The target was the large ribosomal subunit protein uL29c from the Nemaliophycidae, a group of red algae. Its site combined an extended N-terminal segment with neighbouring helices, and the binder was an antibody Fv.

Target: MKILSSSTIRTLDSKQIQVEIVNLKKILFDFRLKQATRQSIKPHLIQMYKRQLARVMTIEHQQNIGKNLST

Starting Fv: VH: EVQLVESGGGVVQPGGSLRLSCAVSGFDLYYYQMHWVRQAPGKGLDWVSLIGPVLGDTYYADSVKGRFTISRDSSKNSLYLQMNSLRTEDTALYYCAKASHVSVLPSVVGFGIWGQGTMVTVSS VL: DIQMTQSPSSLSASVGDRVTITCRASQSIRVFLNWYQQKPGKAPKLLIYVASRLQSGVPSRFSGSGSGTDFTLTISSLQPEDFATYYCQQSDSTPSTFGPGTKVDIK

A model of the two together, with the target as the first chain:
């Protein structure tokens, strides 16, 4: 059970990175709704999606810093 | 142990319908990108459809769009392919497969776990 | 749709040989290329993903390289269990498309 590696995420274009971030946030919001209505969600799966989001957002930030430095 | 077991194949006339099932064990399919891939006898592999994790976004090959519907039932941990208006060119061994990595993108990753397939024959 | 081709369509090789199979895409697929092994009567098995990353449990004699349109699968020392058909697959865009396959026979 694996999340995407940093090197794989770095090969995505900016549109794909945004789509991944938006949809991961929607998934995590859906998990919060299910927890609020006491539906069962396995904690390790929640953490897997959280780790994926954090990794994609970190790489997005690094790419934005690189663009800012070039200007 | 992780297993994917397809069923529901058979012989059907052109214009007929079939519903394929993929019983999943060893993981909860709701959290993973799931696919259907087919292989005509003696031929190569042909991607058919996917359903995305959690949100359930669906994508189809142009050749099956409007005729096939991918779905899942989390309570039975099963993936389905409803095939309508079948044609002779739909004749193939149909596999279900799990994407190798977590991603909500409809591409990027390979298929790490496959079933053994269920045969669909469309002939008059 | 992105067309995938493979070369050669078949080859004969001896145990211990170095085997090289190529895959070409009709347009750039960046690094989103996967390799599968398939034996008769069996489902495909993922060997390589993202052009060069080895799938868990796959022997290190398998390696992949390439980017853009041209990709290579290499088996450094062919073993008896490696006689199979090998498929490449682009996963850059939907619909995902497979190459026609390369059959590796014992000779």
């Amino acid at each position: 059970m694996k999340i995407l590696s940093s090197s794989t995420i770095r090969t995505l274009d900016s549109k794909q990175i945004q789509v991944e971030i938006v949809n991961l946030k929607k998934i995590l919001f859906d998990f919060r709704l299910k927890q609020a209505t006491r539906q069962s969600i396995k904690p390790h799966l929640i953490q897997m999606y959280k780790r994926q989001l954090a990794r994609v957002m970190t790489i997005e930030h690094q790419q934005n810093i690189g663009k800012n430095l070039s200007t | 142990e992780v297993q994917l077991v397809e069923s529901g194949g058979g012989v059907v006339q052109p214009g007929g319908s079939l519903r394929l099932s993929c019983a999943v064990s060893g993981f909860d399919l709701y959290y993973y990108q799931m696919h259907w891939v087919r292989q005509a006898p003696g031929k190569g592999l042909d991607w058919v459809s996917l359903i995305g994790p959690v949100l359930g976004d669906t994508y189809y090959a142009d050749s099956v769009k409007g005729r096939f519907t991918i779905s899942r039932d989390s309570s039975k941990n099963s993936l389905y392919l409803q095939m309508n208006s079948l044609r002779t060119e739909d004749t193939a061994l149909y596999y279900c497969a799990k994407a190798s990595h977590v991603s909500v993108l409809p591409s990027v990753v390979g298929f790490g776990i496959w079933g053994q397939g269920t045969m669909v024959t469309v002939s008059s | 749709d992105i067309q995938m081709t493979q070369s050669p369509s078949s080859l004969s090789a001896s145990v211990g040989d170095r085997v090289t199979i190529t895959c070409r895409a009709s347009q750039s697929i960046r690094v989103f290329l996967n390799w599968y092994q398939q034996k008769p009567g069996k489902a495909p098995k993922l060997l390589i993903y993202v052009a060069s990353r080895l799938q868990s449990g796959v022997p290190s004699r398998f390696s992949g390289s390439g980017s853009g349109t041209d990709f290579t699968l290499t088996i450094s020392s062919l073993q008896p269990e490696d006689f199979a058909t090998y498929y490449c697959q682009q996963s850059d865009s939907t619909p995902s498309t497979f190459g026609p396959g390369t059959k590796v026979d014992i000779k």

Nothing here was measured: every structure and every effect on binding came from computation. Each chain is numbered sequentially. HC and LC mark the antibody's heavy and light chains, and unmarked residues are the target's. Each variant was built on the reference, the best design up to that point.

## Variant 1

With aspartate in place of HC Tyr32 and alanine in place of HC Leu55, predicted recognition was poorer than in the reference. Aspartate still touched Met1, but alanine lost leucine's packing on Asn23 and Lys26, probably being too short.

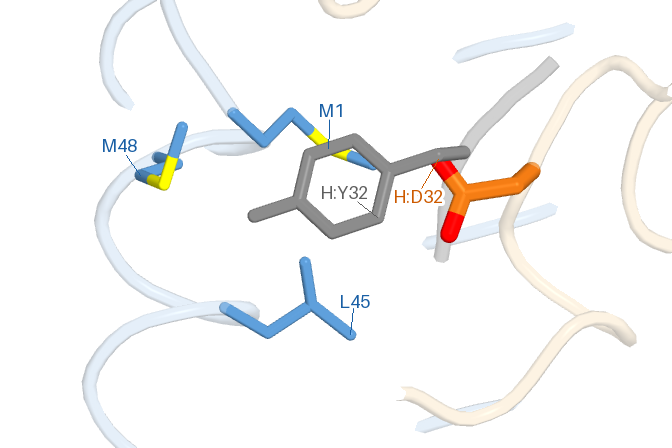
Aspartate in place of HC Tyr32 near Met1, Leu45 and Met48, with the old side chain gray, the new orange and the target's residues blue. Only one of the repeated predictions is pictured each time, with dashes for its possible hydrogen bonds; the text counts only contacts that most of the models share.

## Variant 2

With proline in place of HC Ser103 and threonine in place of LC Arg53, predicted affinity fell. Proline had no hydroxyl to keep serine's hydrogen bond to Glu20, and threonine lost arginine's bonds to Ser5 and Ser7.

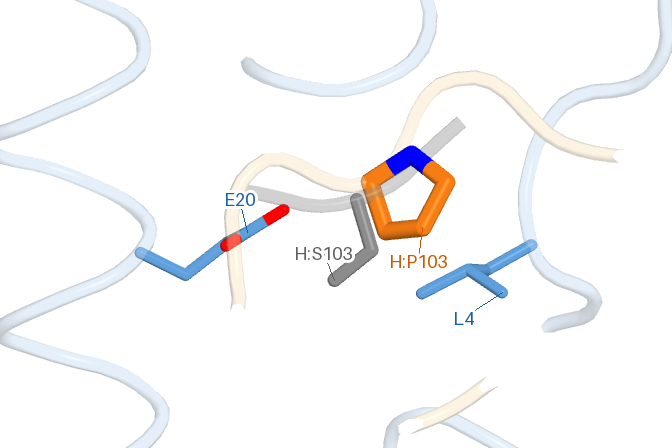
Proline in place of HC Ser103, with Leu4 and Glu20.

## Variant 3

Glycine in place of HC His101, with proline in place of HC Ser103, was computed to be unfavorable for binding. The originals had packed on Lys2 and Leu4 and bonded to Glu20, respectively. No reliable complex emerged to show what replaced those contacts.

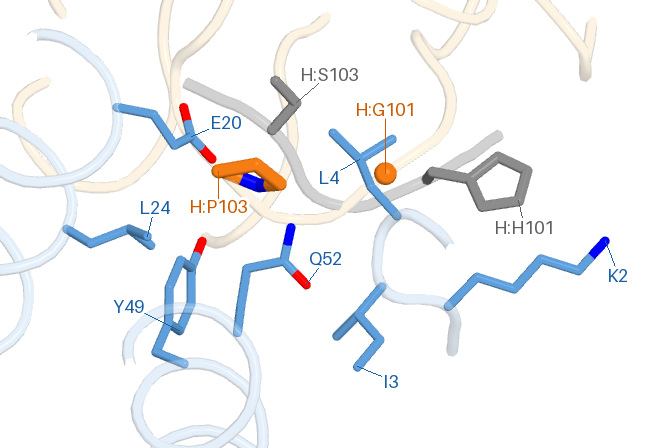
Glycine and proline in place of HC His101 and HC Ser103, near Lys2, Leu4 and Glu20.

## Variant 4

Glycine in place of LC Arg30, with threonine in place of LC Arg53, gave a predicted loss in affinity. Hydrogen bonds to the Thr11 backbone, Gln16, Ser5 and Ser7 disappeared, suggesting that this polar patch needed long donors.

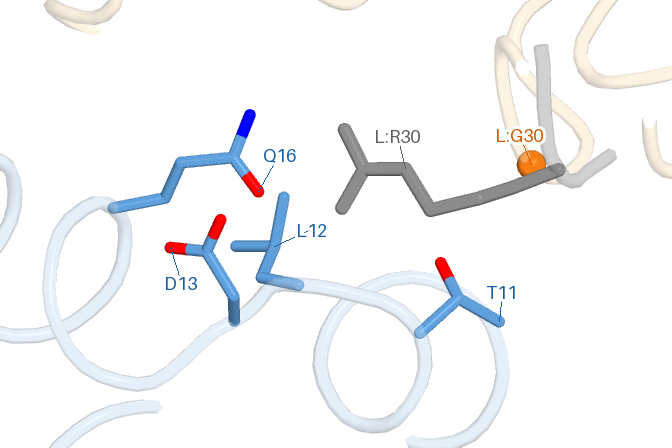
Glycine in place of LC Arg30, with Thr11, Asp13 and Gln16.

## Variant 5

With glycine in place of HC Leu105 and tyrosine in place of LC Phe32, modelled recognition was poorer. Tyrosine added hydrogen bonds to Thr11, Leu12 and Gln16, but glycine gave up packing on Leu12, Gln16 and Val19, which may have mattered more.

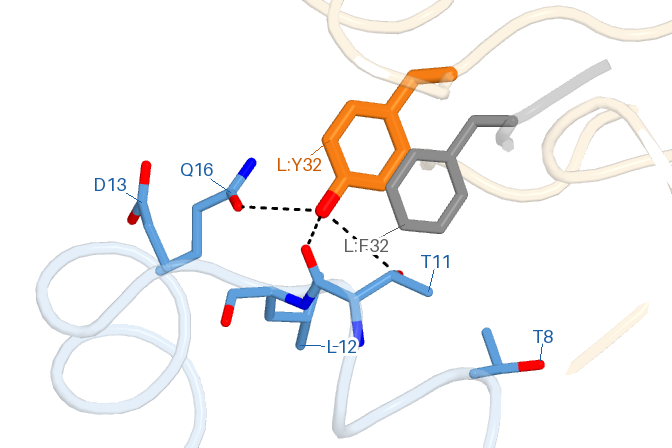
Tyrosine in place of LC Phe32, with Thr11, Leu12 and Gln16.

## Variant 6

With methionine in place of HC Tyr31 and tyrosine in place of HC Ser103, predicted affinity dropped. The original tyrosine had rested on Phe31 and Leu45, and the serine had bonded to Glu20. The new pose was too uncertain to explain the decline.

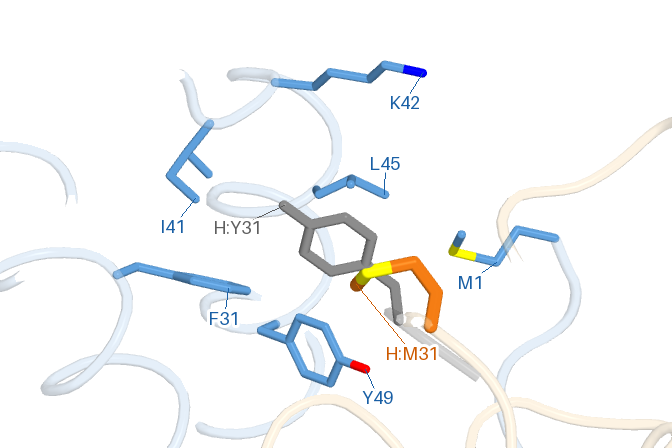
Methionine in place of HC Tyr31, with Phe31, Leu45 and Tyr49.

## Variant 7

Tryptophan in place of HC Tyr31, with isoleucine in place of HC Val108, was about neutral for predicted binding. The larger ring left Phe31 and spread over Lys42, Leu45, Ile46 and Tyr49, while isoleucine touched Leu12 as well as Leu4. Broader contact brought no evident benefit, so the reference stood.

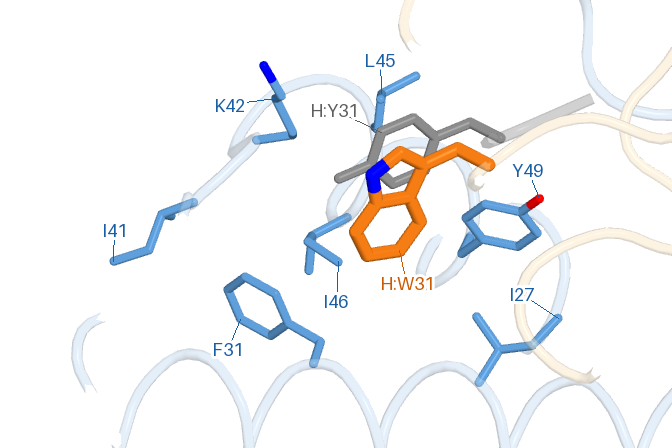
Tryptophan in place of HC Tyr31, with Lys42, Leu45, Ile46 and Tyr49.

## Variant 8

Glycine in place of HC His101, with isoleucine in place of HC Leu105, gave a large loss in computed affinity. Both lay in the third heavy-chain loop, where they had gripped Lys2 and Leu4, and the helix around Val19. Without a dependable pose, the cause stayed unclear.

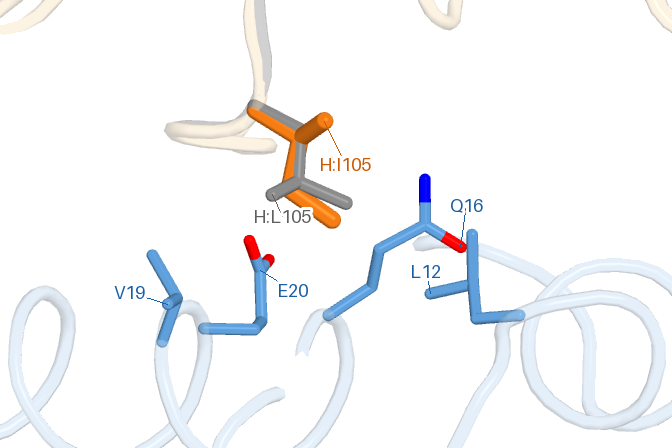
Isoleucine in place of HC Leu105, with Leu12, Gln16, Val19 and Glu20.

## Variant 9

With phenylalanine in place of both HC Tyr30 and HC Leu105, predicted recognition was poorer. HC 30 still only grazed Asp30 and Lys34. At HC 105 the ring kept Val19 but lost Leu12, Gln16 and the backbone bond to Glu20, suggesting an awkward fit.

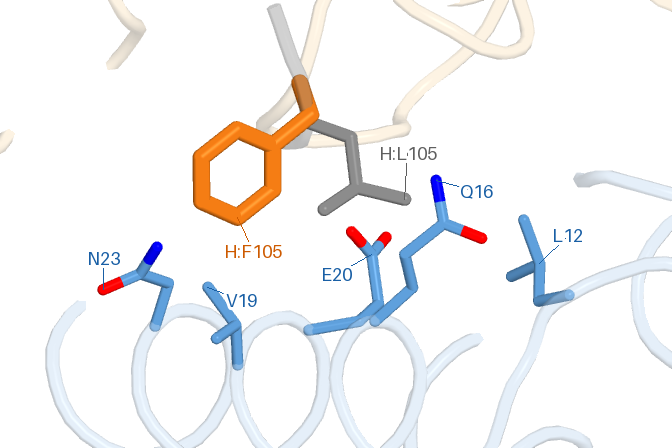
Phenylalanine in place of HC Leu105, with Leu12, Gln16 and Val19.

## Variant 10

With glycine in place of HC His101 and leucine in place of HC Val102, modelled affinity fell. Leucine kept the backbone pairing with Lys2 and reached Met1, but the bond to Gln52 went. Glycine surrendered Leu4 and scarcely met Lys2.

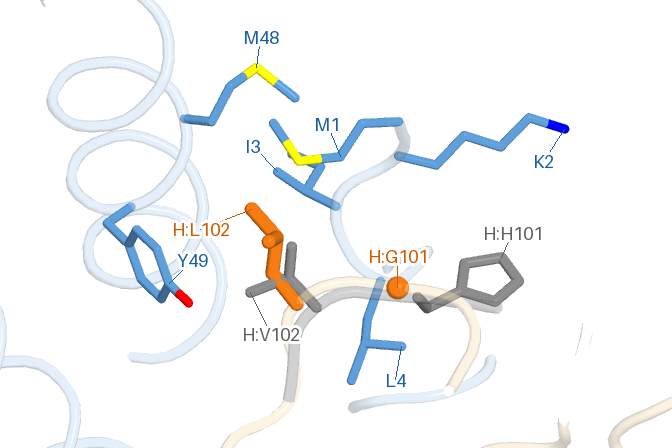
Glycine and leucine in place of HC His101 and HC Val102, near Met1, Lys2, Ile3 and Leu4.

## Variant 11

Leucine in place of HC Tyr31, with aspartate in place of HC His101, was predicted to be strongly unfavorable. The swaps removed rings that had covered Phe31 and Leu45, and Lys2 and Leu4. No trustworthy pose remained to apportion the effect.

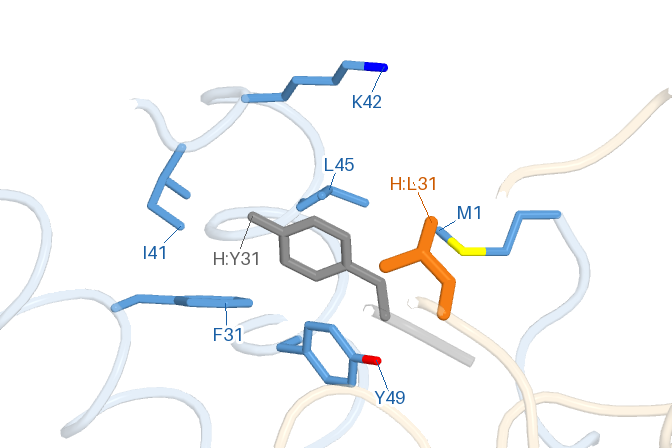
Leucine in place of HC Tyr31, with Phe31, Leu45 and Tyr49.

## Variant 12

Threonine in place of HC Tyr30, with phenylalanine in place of HC Tyr32, gave essentially no change in predicted affinity and was not kept. Threonine lost only a marginal contact. Phenylalanine held Met1 and added Leu45, so that hydroxyl seemed dispensable.

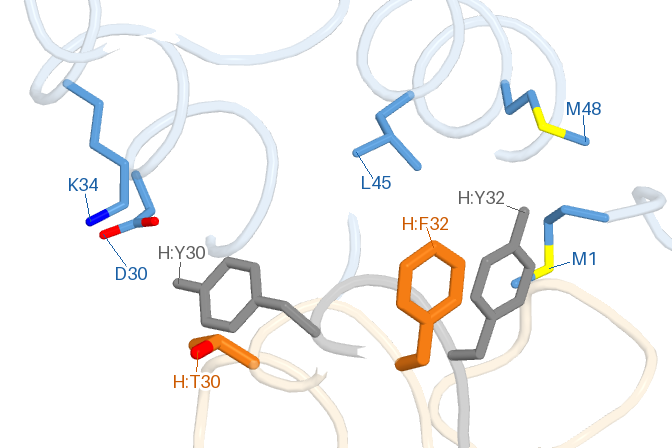
Threonine and phenylalanine in place of HC Tyr30 and HC Tyr32, near Met1, Lys34 and Leu45.

## Variant 13

With histidine in place of both LC Phe32 and LC Asp92, predicted recognition improved, and this became the reference. LC His32 left Thr8 but kept packing on Thr11 and Leu12, adding hydrogen bonds to Thr11. LC His92 bonded to Gln16, which aspartate had only brushed, while LC Arg30 released it. Rings that could also hydrogen-bond plausibly suited this partly polar surface.

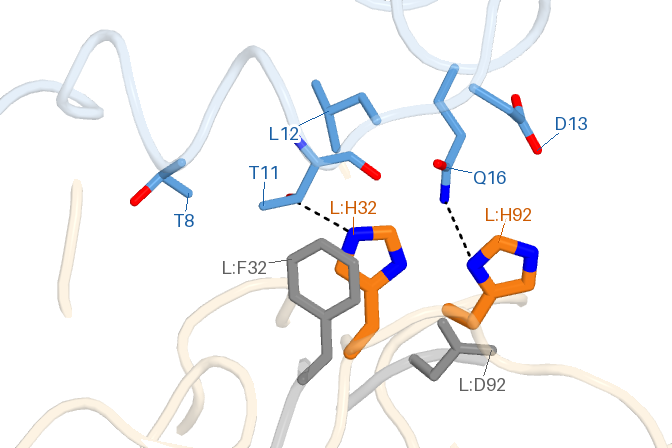
Histidines in place of LC Phe32 and LC Asp92, with Thr11, Leu12 and Gln16.

## Variant 14

With leucine in place of HC Gly52 and isoleucine in place of HC Leu105, predicted affinity rose sharply, and both swaps were carried forward. In the reference, HC Leu105 had packed only on Leu12, with a backbone bond to Glu20. Isoleucine lacked that bond but covered Leu12, Gln16, Val19 and Glu20. HC Leu52 just reached Asn23, and HC Val104 gained Ile27 and a backbone bond to Asn23. The same isoleucine had accompanied a large loss in variant 8, so context evidently mattered, and neither swap could take sole credit.

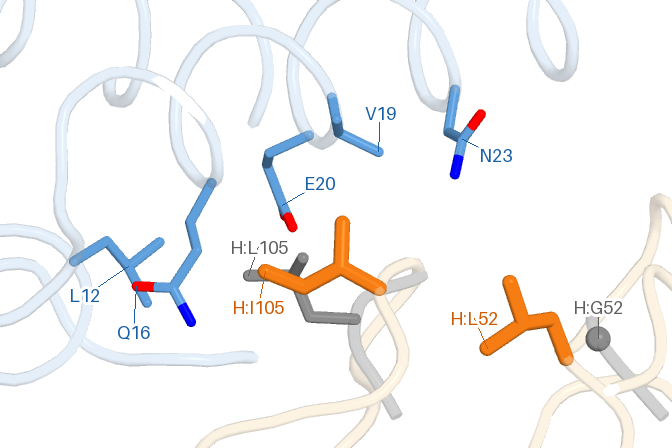
Leucine and isoleucine in place of HC Gly52 and HC Leu105, with Leu12, Gln16, Val19, Glu20 and Asn23.

## Variant 15

Isoleucine in place of HC Tyr31, with aspartate in place of HC His101, was roughly neutral for computed binding and was not adopted. Isoleucine preserved packing on Met1 and Leu45. Aspartate kept Leu4 but lost Lys2 and Ile3, perhaps offset by a new salt bridge from HC Asp28 to Lys42.

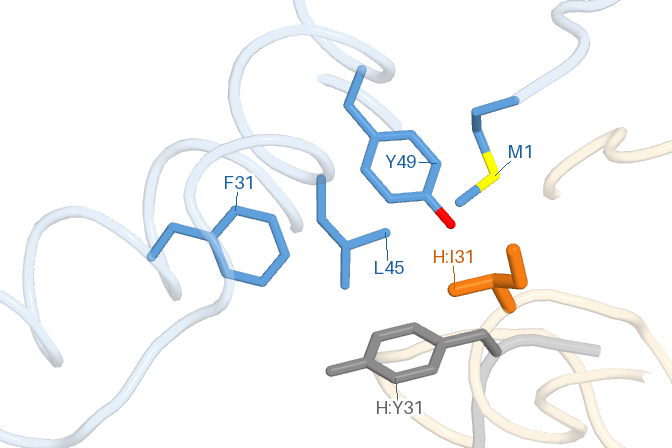
Isoleucine in place of HC Tyr31, with Met1 and Leu45.

## Variant 16

Tyrosine in place of both HC Ser100 and HC Ile105 gave a predicted loss in affinity. HC 100 stayed at the fringe of Lys2. HC Tyr105 regained the backbone bond to Glu20 but, like phenylalanine earlier, missed Leu12.

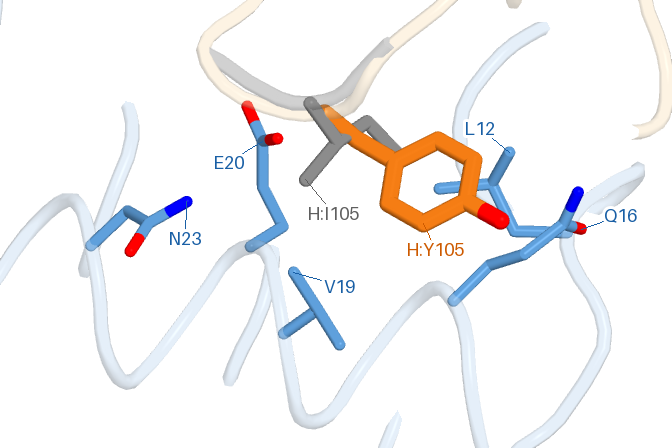
Tyrosine in place of HC Ile105, with Leu12, Gln16, Val19 and Glu20.

## Variant 17

With valine in place of HC Leu55 and glycine in place of HC His101, modelled recognition was poorer. Valine retained Lys26 and Ile27, whereas glycine abandoned Ile3 and Leu4 and hardly reached Lys2, making it the likelier cause.

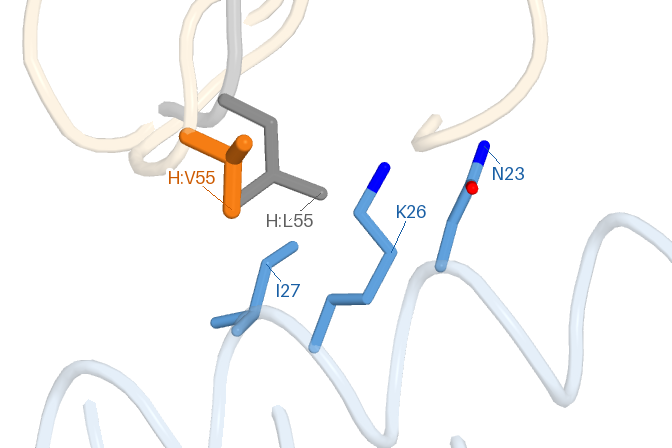
Valine in place of HC Leu55, with Lys26 and Ile27.

## Variant 18

With glycine in place of HC Tyr32 and tryptophan in place of HC Ile105, predicted affinity fell. Glycine let go of Met1. Tryptophan made a backbone bond to Glu20 but packed only on Val19, again suggesting that rings fitted poorly here.

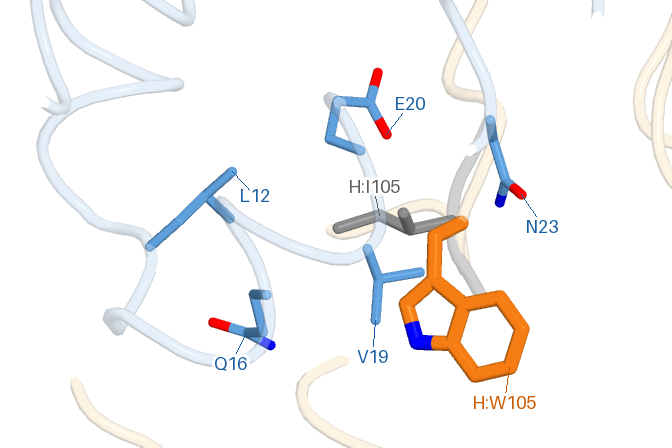
Tryptophan in place of HC Ile105, with Leu12, Gln16, Val19 and Glu20.

## The resulting design

The best design was variant 14, carrying LC His32, LC His92, HC Leu52 and HC Ile105. Its predicted binding was far better than the start's, with a confidently modelled interface.

Final Fv: VH: EVQLVESGGGVVQPGGSLRLSCAVSGFDLYYYQMHWVRQAPGKGLDWVSLILPVLGDTYYADSVKGRFTISRDSSKNSLYLQMNSLRTEDTALYYCAKASHVSVIPSVVGFGIWGQGTMVTVSS VL: DIQMTQSPSSLSASVGDRVTITCRASQSIRVHLNWYQQKPGKAPKLLIYVASRLQSGVPSRFSGSGSGTDFTLTISSLQPEDFATYYCQQSHSTPSTFGPGTKVDIK

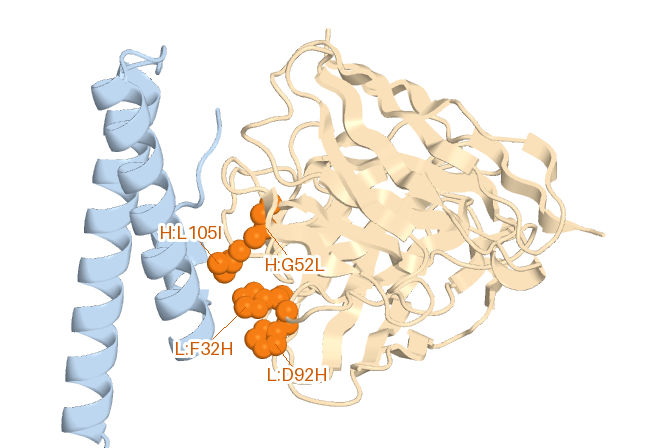
The whole final complex, with the target pale blue, the binder pale orange and side chains that differ from the start as orange spheres.

## What the target wanted

The predictions favored a third heavy-chain loop spanning the N-terminal segment and the adjacent helix. HC Val102 paired its backbone with Lys2, HC His101 covered Lys2 through Leu4, and branched aliphatic side chains at HC 104 and HC 105 lay along the helix from Leu12 to Ile27. Hydrophobic residues at HC 31, HC 32, HC 54 and HC 55 flanked them, meeting Met1, Leu45, Ile27 and Lys26. On the light chain, the predictions favored hydrogen-bonding side chains: arginines at LC 30 and LC 53 and histidines at LC 32 and LC 92, facing Ser7, Thr8, Thr11 and Gln16.

They disfavored glycine at HC 101, glycine or aromatic rings at HC 105, proline or tyrosine at HC 103, and shortening the light-chain arginines. Because every swap came paired with another, these preferences remained inferences from combinations.